Scientist: The target is a helix-turn-helix domain containing protein from an uncultured Caudovirales phage, possibly just one domain of it: MSSEIKAMNLPRQQAKLYAALASGTDVLIDDLFRILMDREPPKTAQQHLGPYIVKLNRRLQTHGMVVSPGALKRTYALKKLQVQK

The starting binder is a nanobody, numbered sequentially along its chain: QVQLQESGGGLVEAGGSLRLSCLGSGLFSRIDFVGWFRQAPGKEREFVASIGLGDGITNYADSVKGRFTISRDNAKNTVYLQMSSLKPEDTAVYYCAGVGPFRPLVWGQGTQVTVSS

Predicted structure:
Amino acid sequence: MSSEIKAMNLPRQQAKLYAALASGTDVLIDDLFRILMDREPPKTAQQHLGPYIVKLNRRLQTHGMVVSPGALKRTYALKKLQVQK
Amino acid sequence: QVQLQESGGGLVEAGGSLRLSCLGSGLFSRIDFVGWFRQAPGKEREFVASIGLGDGITNYADSVKGRFTISRDNAKNTVYLQMSSLKPEDTAVYYCAGVGPFRPLVWGQGTQVTVSS
């Protein structure tokens, strides 16, 4: 985890997102918004997070990870690239 | 919804070439990038290459740089992986995946590439 953050050289906002998603399986969009924006999330919080998720994934993909919507409603989850059936 | 279908795999001799295709439906409105990943027997799936659908920015794993080229054809909703100078170590099932912030991760079913010595 920590060594992965250093190896990826993540900018501050991307590092905040990664750290929040690495601590649990599914993380509520509203919680991610509060962490990143430091204010109460609007109903459009996911749309606001989209560009940050895109930028984070550009770094994560070459390290075998991606962030995408989680199993629970209105969540994101960090996923290791896994074996296809 | 987004669906992906790989094609172009097969058996090829070392030093040979293959072009893989990843045909998408619904890709452009919800997907940020398409990546190719591969899994050899007994190994974890690994990143091969990716291309941004909007900006065309590419990334490659070190193991394939200079030998593989990823590209896209917007008119055909298709992403290609041109593989050259193939080695037995490239033998794997190759998968394409669509990634974006507003849709679940989508995988194709995979296409087998076998490189004989």

Where do they meet?

Colleague: On a helical face of the target running from Gln46 to Gln61, and on nearby strands and loops that include Val66, Tyr76 and Leu81. The binder uses all three CDR loops and some framework. Every structure and outcome here is computed, with no experiment behind it.

Scientist: The first round swaps proline 101 to tyrosine in CDR3. The proline rests against the target's Gly50, Ile53 and Val54, and its backbone hydrogen-bonds to Tyr76. What happens?

Colleague: The variant is a much poorer predicted binder, with no reliable placement on the target. In this setting, the loop may need proline's stiffness.

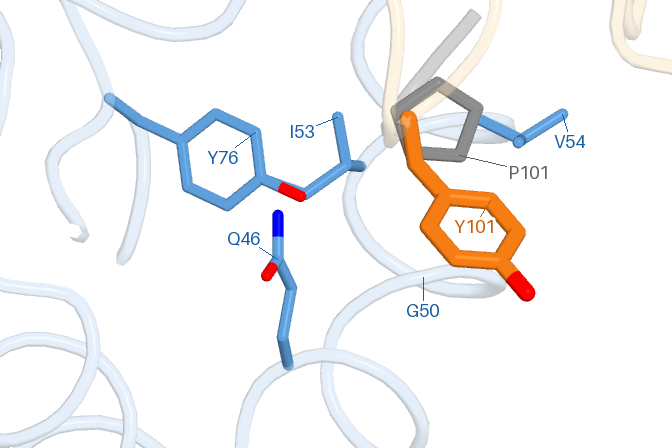
Proline 101 to tyrosine near Gly50, Ile53 and Tyr76, with the old side chain gray, the new one orange and target residues blue. In every panel, a dashed line is a polar contact in that particular model; only those that persist from model to model count as bonds in the text.

Scientist: What about phenylalanine 33 to tryptophan, in CDR1? That ring lies against the target's Asn57 and Gln61.

Colleague: Expect a much weaker binder. Its position is uncertain, but the larger ring may be hard to fit against the helix.

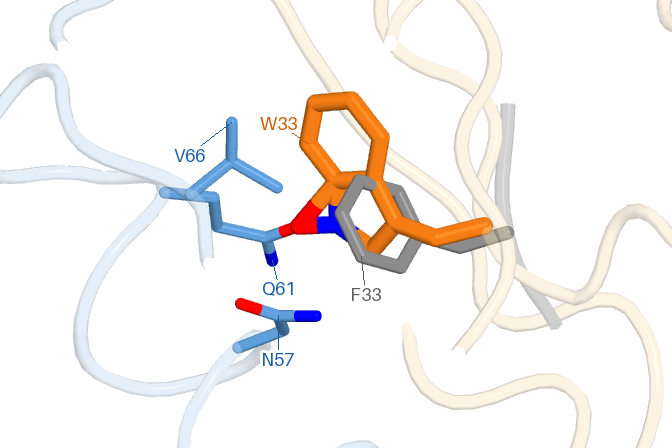
Phenylalanine 33 to tryptophan, beside the target's Asn57, Gln61 and Val66.

Scientist: And phenylalanine 33 to glutamine, at that same contact?

Colleague: That is a poorer predicted binder, again without a dependable pose. A flexible, polar side chain probably cannot replace the flat, nonpolar ring.

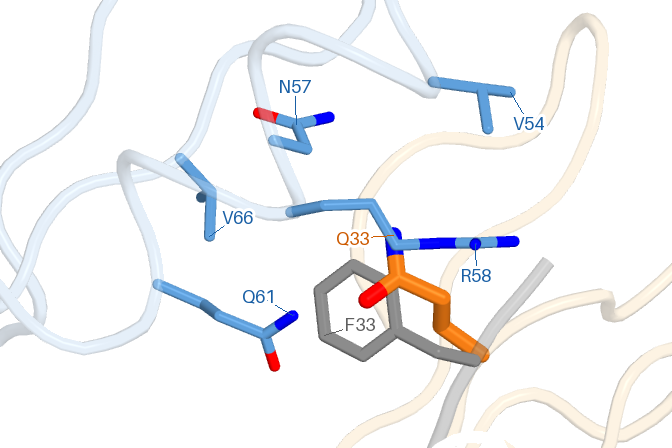
Phenylalanine 33 to glutamine, overlaid on the earlier pose near the target's Asn57 and Gln61.

Scientist: Next is asparagine 59 to leucine, in CDR2. The asparagine only grazes the target's Gln61 and Thr62.

Colleague: This one is a better predicted binder and becomes the working design. Leu59 settles against Gln61, perhaps covering the nonpolar part of that side chain. The binder's Arg45 also gains contact with Leu81, and its Pro101 with the Tyr76 side of the site, although its Asp32 loses a salt bridge to the target's Arg58.

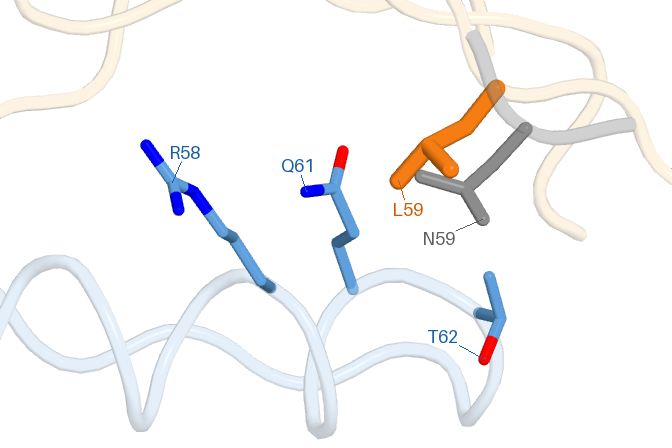
Asparagine 59 to leucine, with the target's Arg58, Gln61 and Thr62.

Scientist: With Leu59 in place, how does proline 101 to tyrosine fare? The proline now touches the target's Gly50, Ile53, Val54 and Tyr76, with backbone hydrogen bonds to Gln46 and Tyr76.

Colleague: It is expected to be a weaker binder than the working design. Tyrosine keeps those bonds and leans on Gln46 but gives up Val54. That trade alone does not clearly explain the decline.

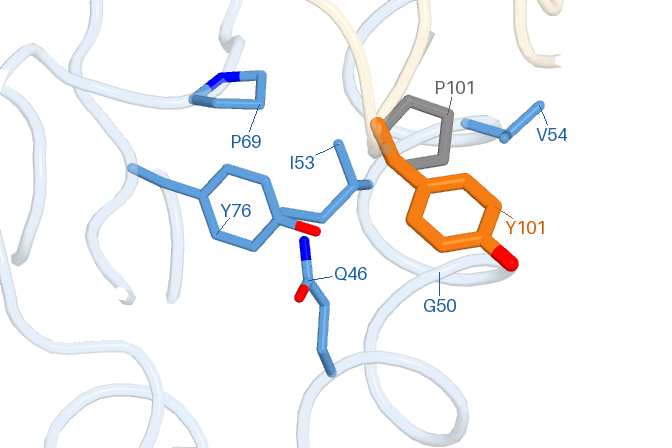
Proline 101 to tyrosine, among the target's Gln46, Ile53, Val54 and Tyr76.

Scientist: Take aspartate 32 to tyrosine, phenylalanine 33 to arginine and leucine 59 to asparagine together. Asp32 touches the target's Val54, and the other two touch Gln61.

Colleague: The result is a far poorer predicted binder with no settled pose. It undoes the helpful leucine and puts a positive charge near the target's Arg58, but the blame cannot be divided.

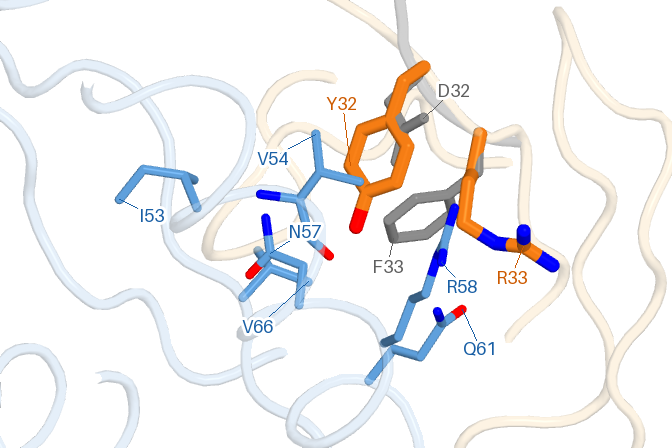
Phenylalanine 33 to arginine and aspartate 32 to tyrosine, overlaid on the earlier pose near the target's Val54, Arg58 and Gln61.

Scientist: How about leucine 53 to glycine, proline 101 to tyrosine and phenylalanine 102 to threonine? The binder's Leu53, in CDR2, has no lasting contact. Pro101 sits by the target's Gly50, Ile53, Val54 and Tyr76, and Phe102 covers Gln46, Gln47 and Gly50.

Colleague: Together they make a poorer predicted binder. Gly53 stays clear of the target, Tyr101 meets Gln46, Gly50 and Ile53, and Thr102 only brushes Gln46 and Pro69. The binder's Leu59 gains Arg58, but the backbone bond to Gln46 is gone. Glycine might also loosen CDR2.

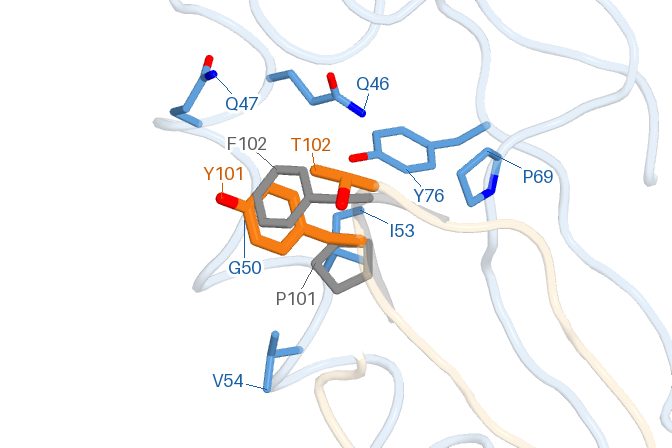
Proline 101 to tyrosine and phenylalanine 102 to threonine, near the target's Gln46, Gly50 and Ile53.

Scientist: What does phenylalanine 102 to threonine do alone, at that patch of Gln46, Gln47 and Gly50?

Colleague: It is expected to be a far weaker binder, and cannot be placed reliably. The target's glycine leaves an open surface suited to a ring, and with proline at 101, probably nothing else covers it as well.

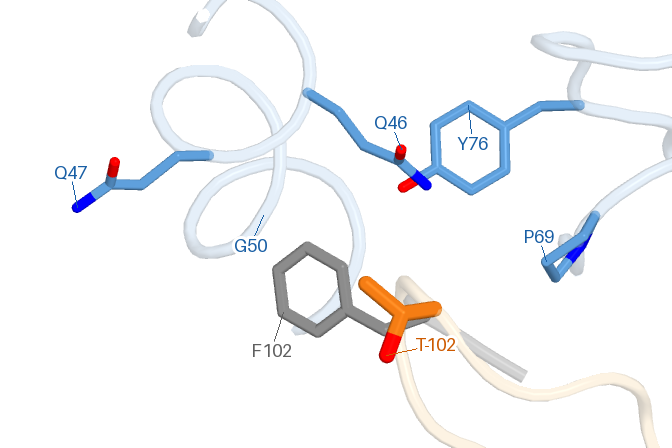
Phenylalanine 102 to threonine, beside the target's Gln46, Gln47 and Gly50.

Scientist: Now aspartate 55 to leucine, in CDR2. The aspartate forms a salt bridge with the target's Arg58.

Colleague: A much poorer predicted binder results, with no clear pose. Leucine cannot pair with arginine's charge, which suggests the bridge is an anchor.

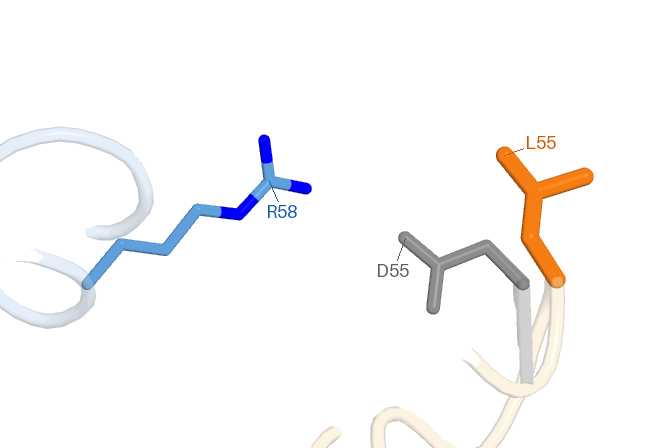
Aspartate 55 to leucine, overlaid on the earlier pose beside the target's Arg58.

Scientist: This round combines aspartate 32 to leucine, arginine 103 to glutamine and proline 104 to methionine. Asp32 touches the target's Val54. In CDR3, Arg103 skims Ser68 and Pro69, and Pro104 skims Pro69.

Colleague: That is expected to be a much weaker binder, with no trustworthy placement. Losing the proline may relax the loop, though any of the swaps could be responsible.

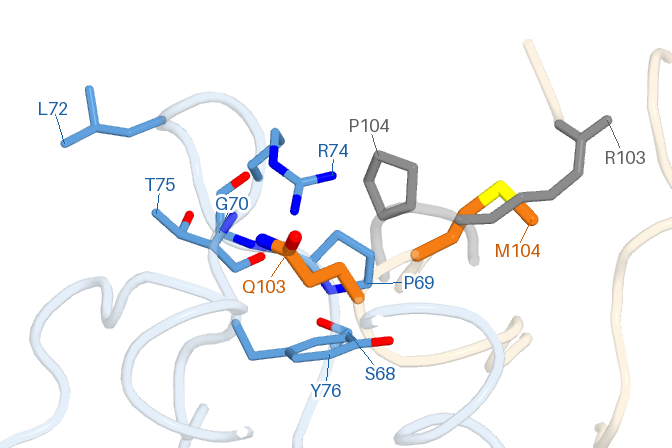
Arginine 103 to glutamine and proline 104 to methionine, overlaid on the earlier pose near the target's Ser68 and Pro69.

Scientist: And aspartate 32 to asparagine, leucine 59 to tyrosine and arginine 103 to lysine? The old residues meet the target at Val54, at Gln61 and, lightly, at Ser68 and Pro69, respectively.

Colleague: Although two of those swaps look mild, it is a far poorer predicted binder. The pose is unresolved, so contacts offer no explanation.

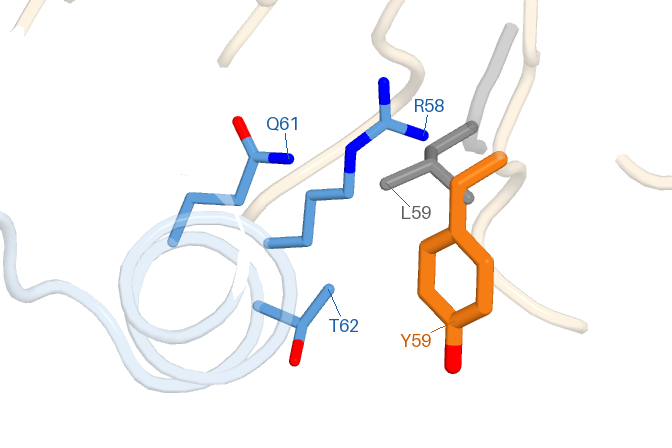
Leucine 59 to tyrosine, with the target's Arg58, Gln61 and Thr62.

Scientist: Consider aspartate 32 to glutamate, glycine 100 to asparagine and proline 104 to isoleucine. Asp32 lies on the target's Val54, while Gly100 grazes Ser68 and Pro69, and Pro104 grazes Pro69.

Colleague: The prediction is a much weaker binder with no definite pose. Glycine and proline both shape a backbone, so CDR3 may be distorted, but the glutamate could matter too.

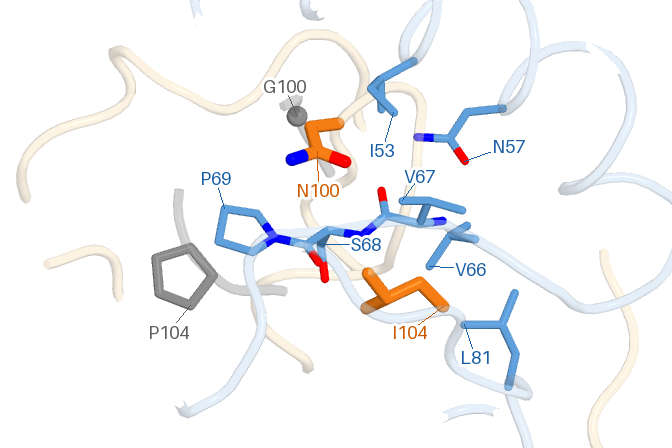
Proline 104 to isoleucine and glycine 100 to asparagine, overlaid on the earlier pose near the target's Ser68 and Pro69.

Scientist: What of serine 50 to valine, aspartate 55 to arginine and phenylalanine 102 to leucine? The binder's Ser50 hydrogen-bonds to Gln61, Asp55 pairs with Arg58, and Phe102 covers Gln46, Gln47 and Gly50.

Colleague: It is a much poorer predicted binder and finds no convincing position. A hydroxyl and a ring disappear, and like charges may face each other. Each could contribute.

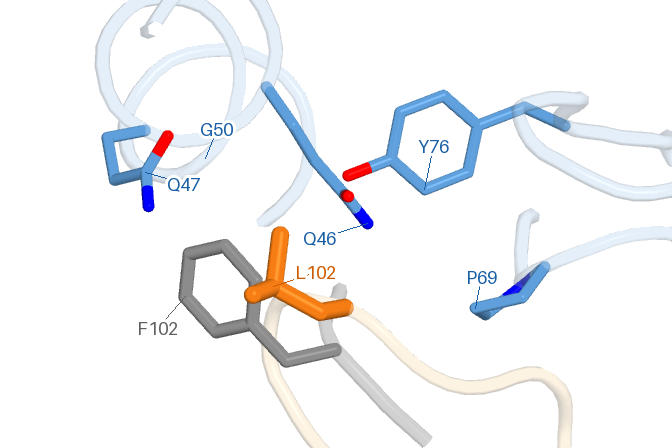
Phenylalanine 102 to leucine, overlaid on the earlier pose near the target's Gln46, Gln47 and Gly50.

Scientist: Then phenylalanine 33 to methionine? In the working design, the ring touches the target's Gln61.

Colleague: Methionine is expected to give a weaker binder. It reaches Asn57 and Arg58 instead of Gln61. Given the other swaps here, phenylalanine's size and shape seem to matter beyond being nonpolar.

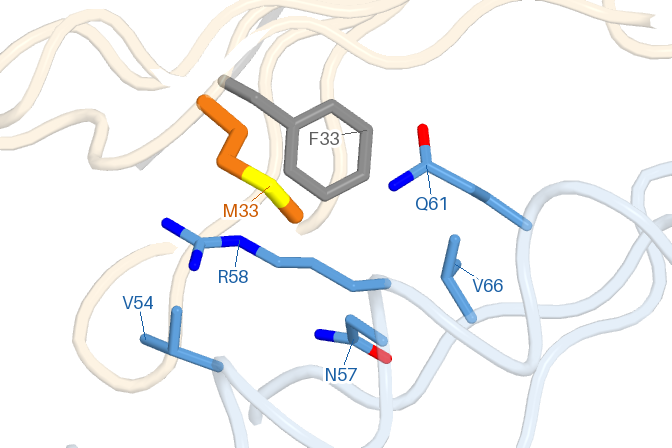
Phenylalanine 33 to methionine, beside the target's Asn57, Arg58 and Gln61.

Scientist: Valine 99, in CDR3, sits against the target's Val66. How does valine 99 to tryptophan go?

Colleague: It yields a far poorer predicted binder without a reliable pose. There is probably too little room beside that strand for a double ring.

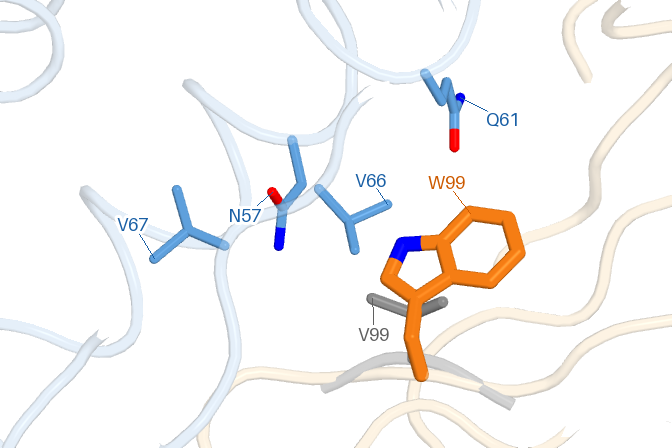
Valine 99 to tryptophan, near the target's Asn57, Gln61 and Val66.

Scientist: Another round joins proline 101 to tyrosine, phenylalanine 102 to threonine and arginine 103 to threonine. Pro101 and Phe102 span the target's helix from Gln46 to Val54, and Arg103 skims Ser68 and Pro69.

Colleague: This is expected to be a much stronger binder, and it becomes the working design. Tyr101 lies against Gln46, Gly50 and Ile53, keeping the backbone bonds to Gln46 and Tyr76. The threonines touch the target only lightly. The binder's Phe33 gains Val54 and Arg58, and its Val99 gains Ser68, while its Arg45 leaves Leu81 and its Leu59 leaves Gln61.

Tyrosine may take over the ring's job from position 102, and dropping arginine may suit a positively charged target. Still, the swaps at 101 and 102 each hurt alone, and together alongside Gly53. Thr103 never appears alone, so the credit belongs to the combination.

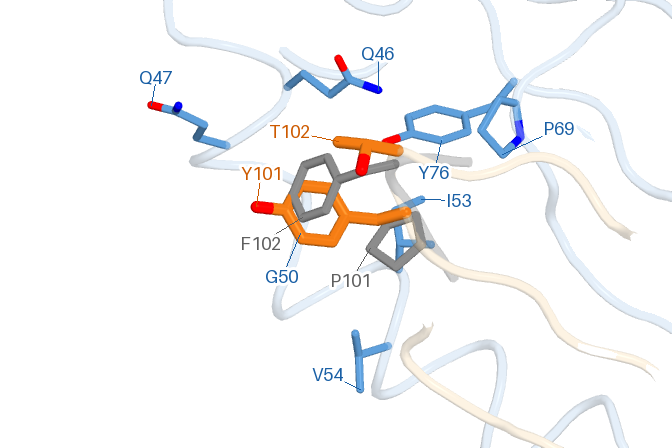
Proline 101 to tyrosine and phenylalanine 102 to threonine, among the target's Gln46, Gly50, Ile53 and Tyr76.

Scientist: From there, what about proline 104 to lysine? That proline now rests on the target's Pro69.

Colleague: The variant is a much poorer predicted binder. Lysine still touches Pro69, but the binder's Val99 loses contact with Ser68, and its Leu105 loses a backbone hydrogen bond to the same serine. Proline probably holds these neighbors in position.

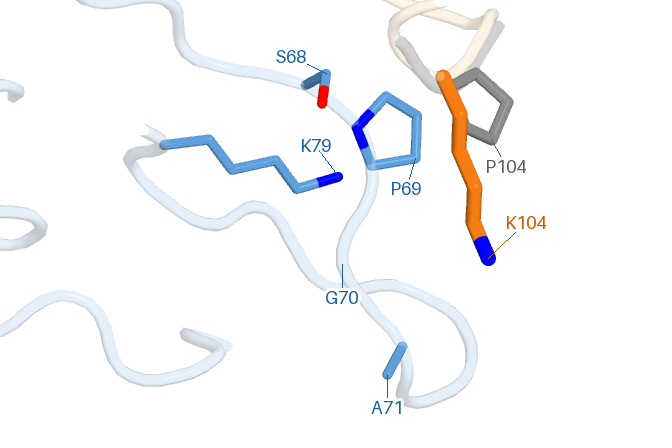
Proline 104 to lysine, near the target's Ser68, Pro69 and Lys79.

Scientist: Which design comes out best overall?

Colleague: The one carrying Leu59, Tyr101, Thr102 and Thr103. It is a far better predicted binder than the start, with a confidently modelled interface. Its sequence is: QVQLQESGGGLVEAGGSLRLSCLGSGLFSRIDFVGWFRQAPGKEREFVASIGLGDGITLYADSVKGRFTISRDNAKNTVYLQMSSLKPEDTAVYYCAGVGYTTPLVWGQGTQVTVSS

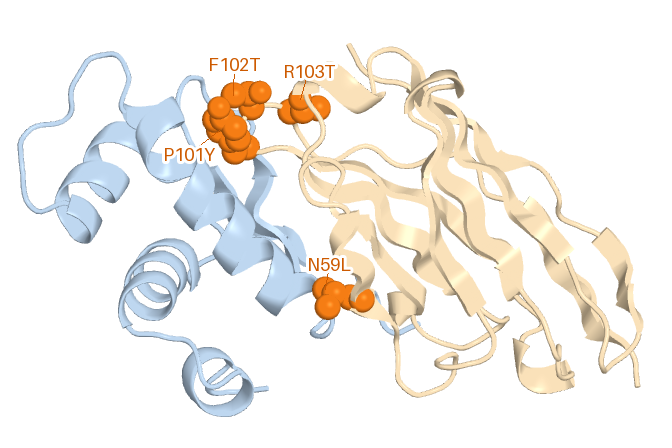
The whole final complex, with the target pale blue, the binder pale orange and side chains that differ from the start as orange spheres.

Scientist: So what does this target want from a binder?

Colleague: The predictions favor an aromatic ring over the target's Gln46 and Gly50, best supplied by Tyr101 with threonines at 102 and 103. Further along the helical face, they favor the binder's Phe33 across Val54 to Gln61, an acidic Asp55 paired with Arg58, and a nonpolar Leu59 nearby. On the strand side, they favor a compact Val99 against Val66 and a rigid Pro104 against Pro69. The binder's Ser50 bond to Gln61, Asp32 on Val54, and Phe37 and Trp107 on Leu81 persist, though none is tested alone.

They disfavor tryptophan at 33 or 99, flexible replacements for Phe33 or Pro104, losing the charge at 55, and changing 101 or 102 in isolation.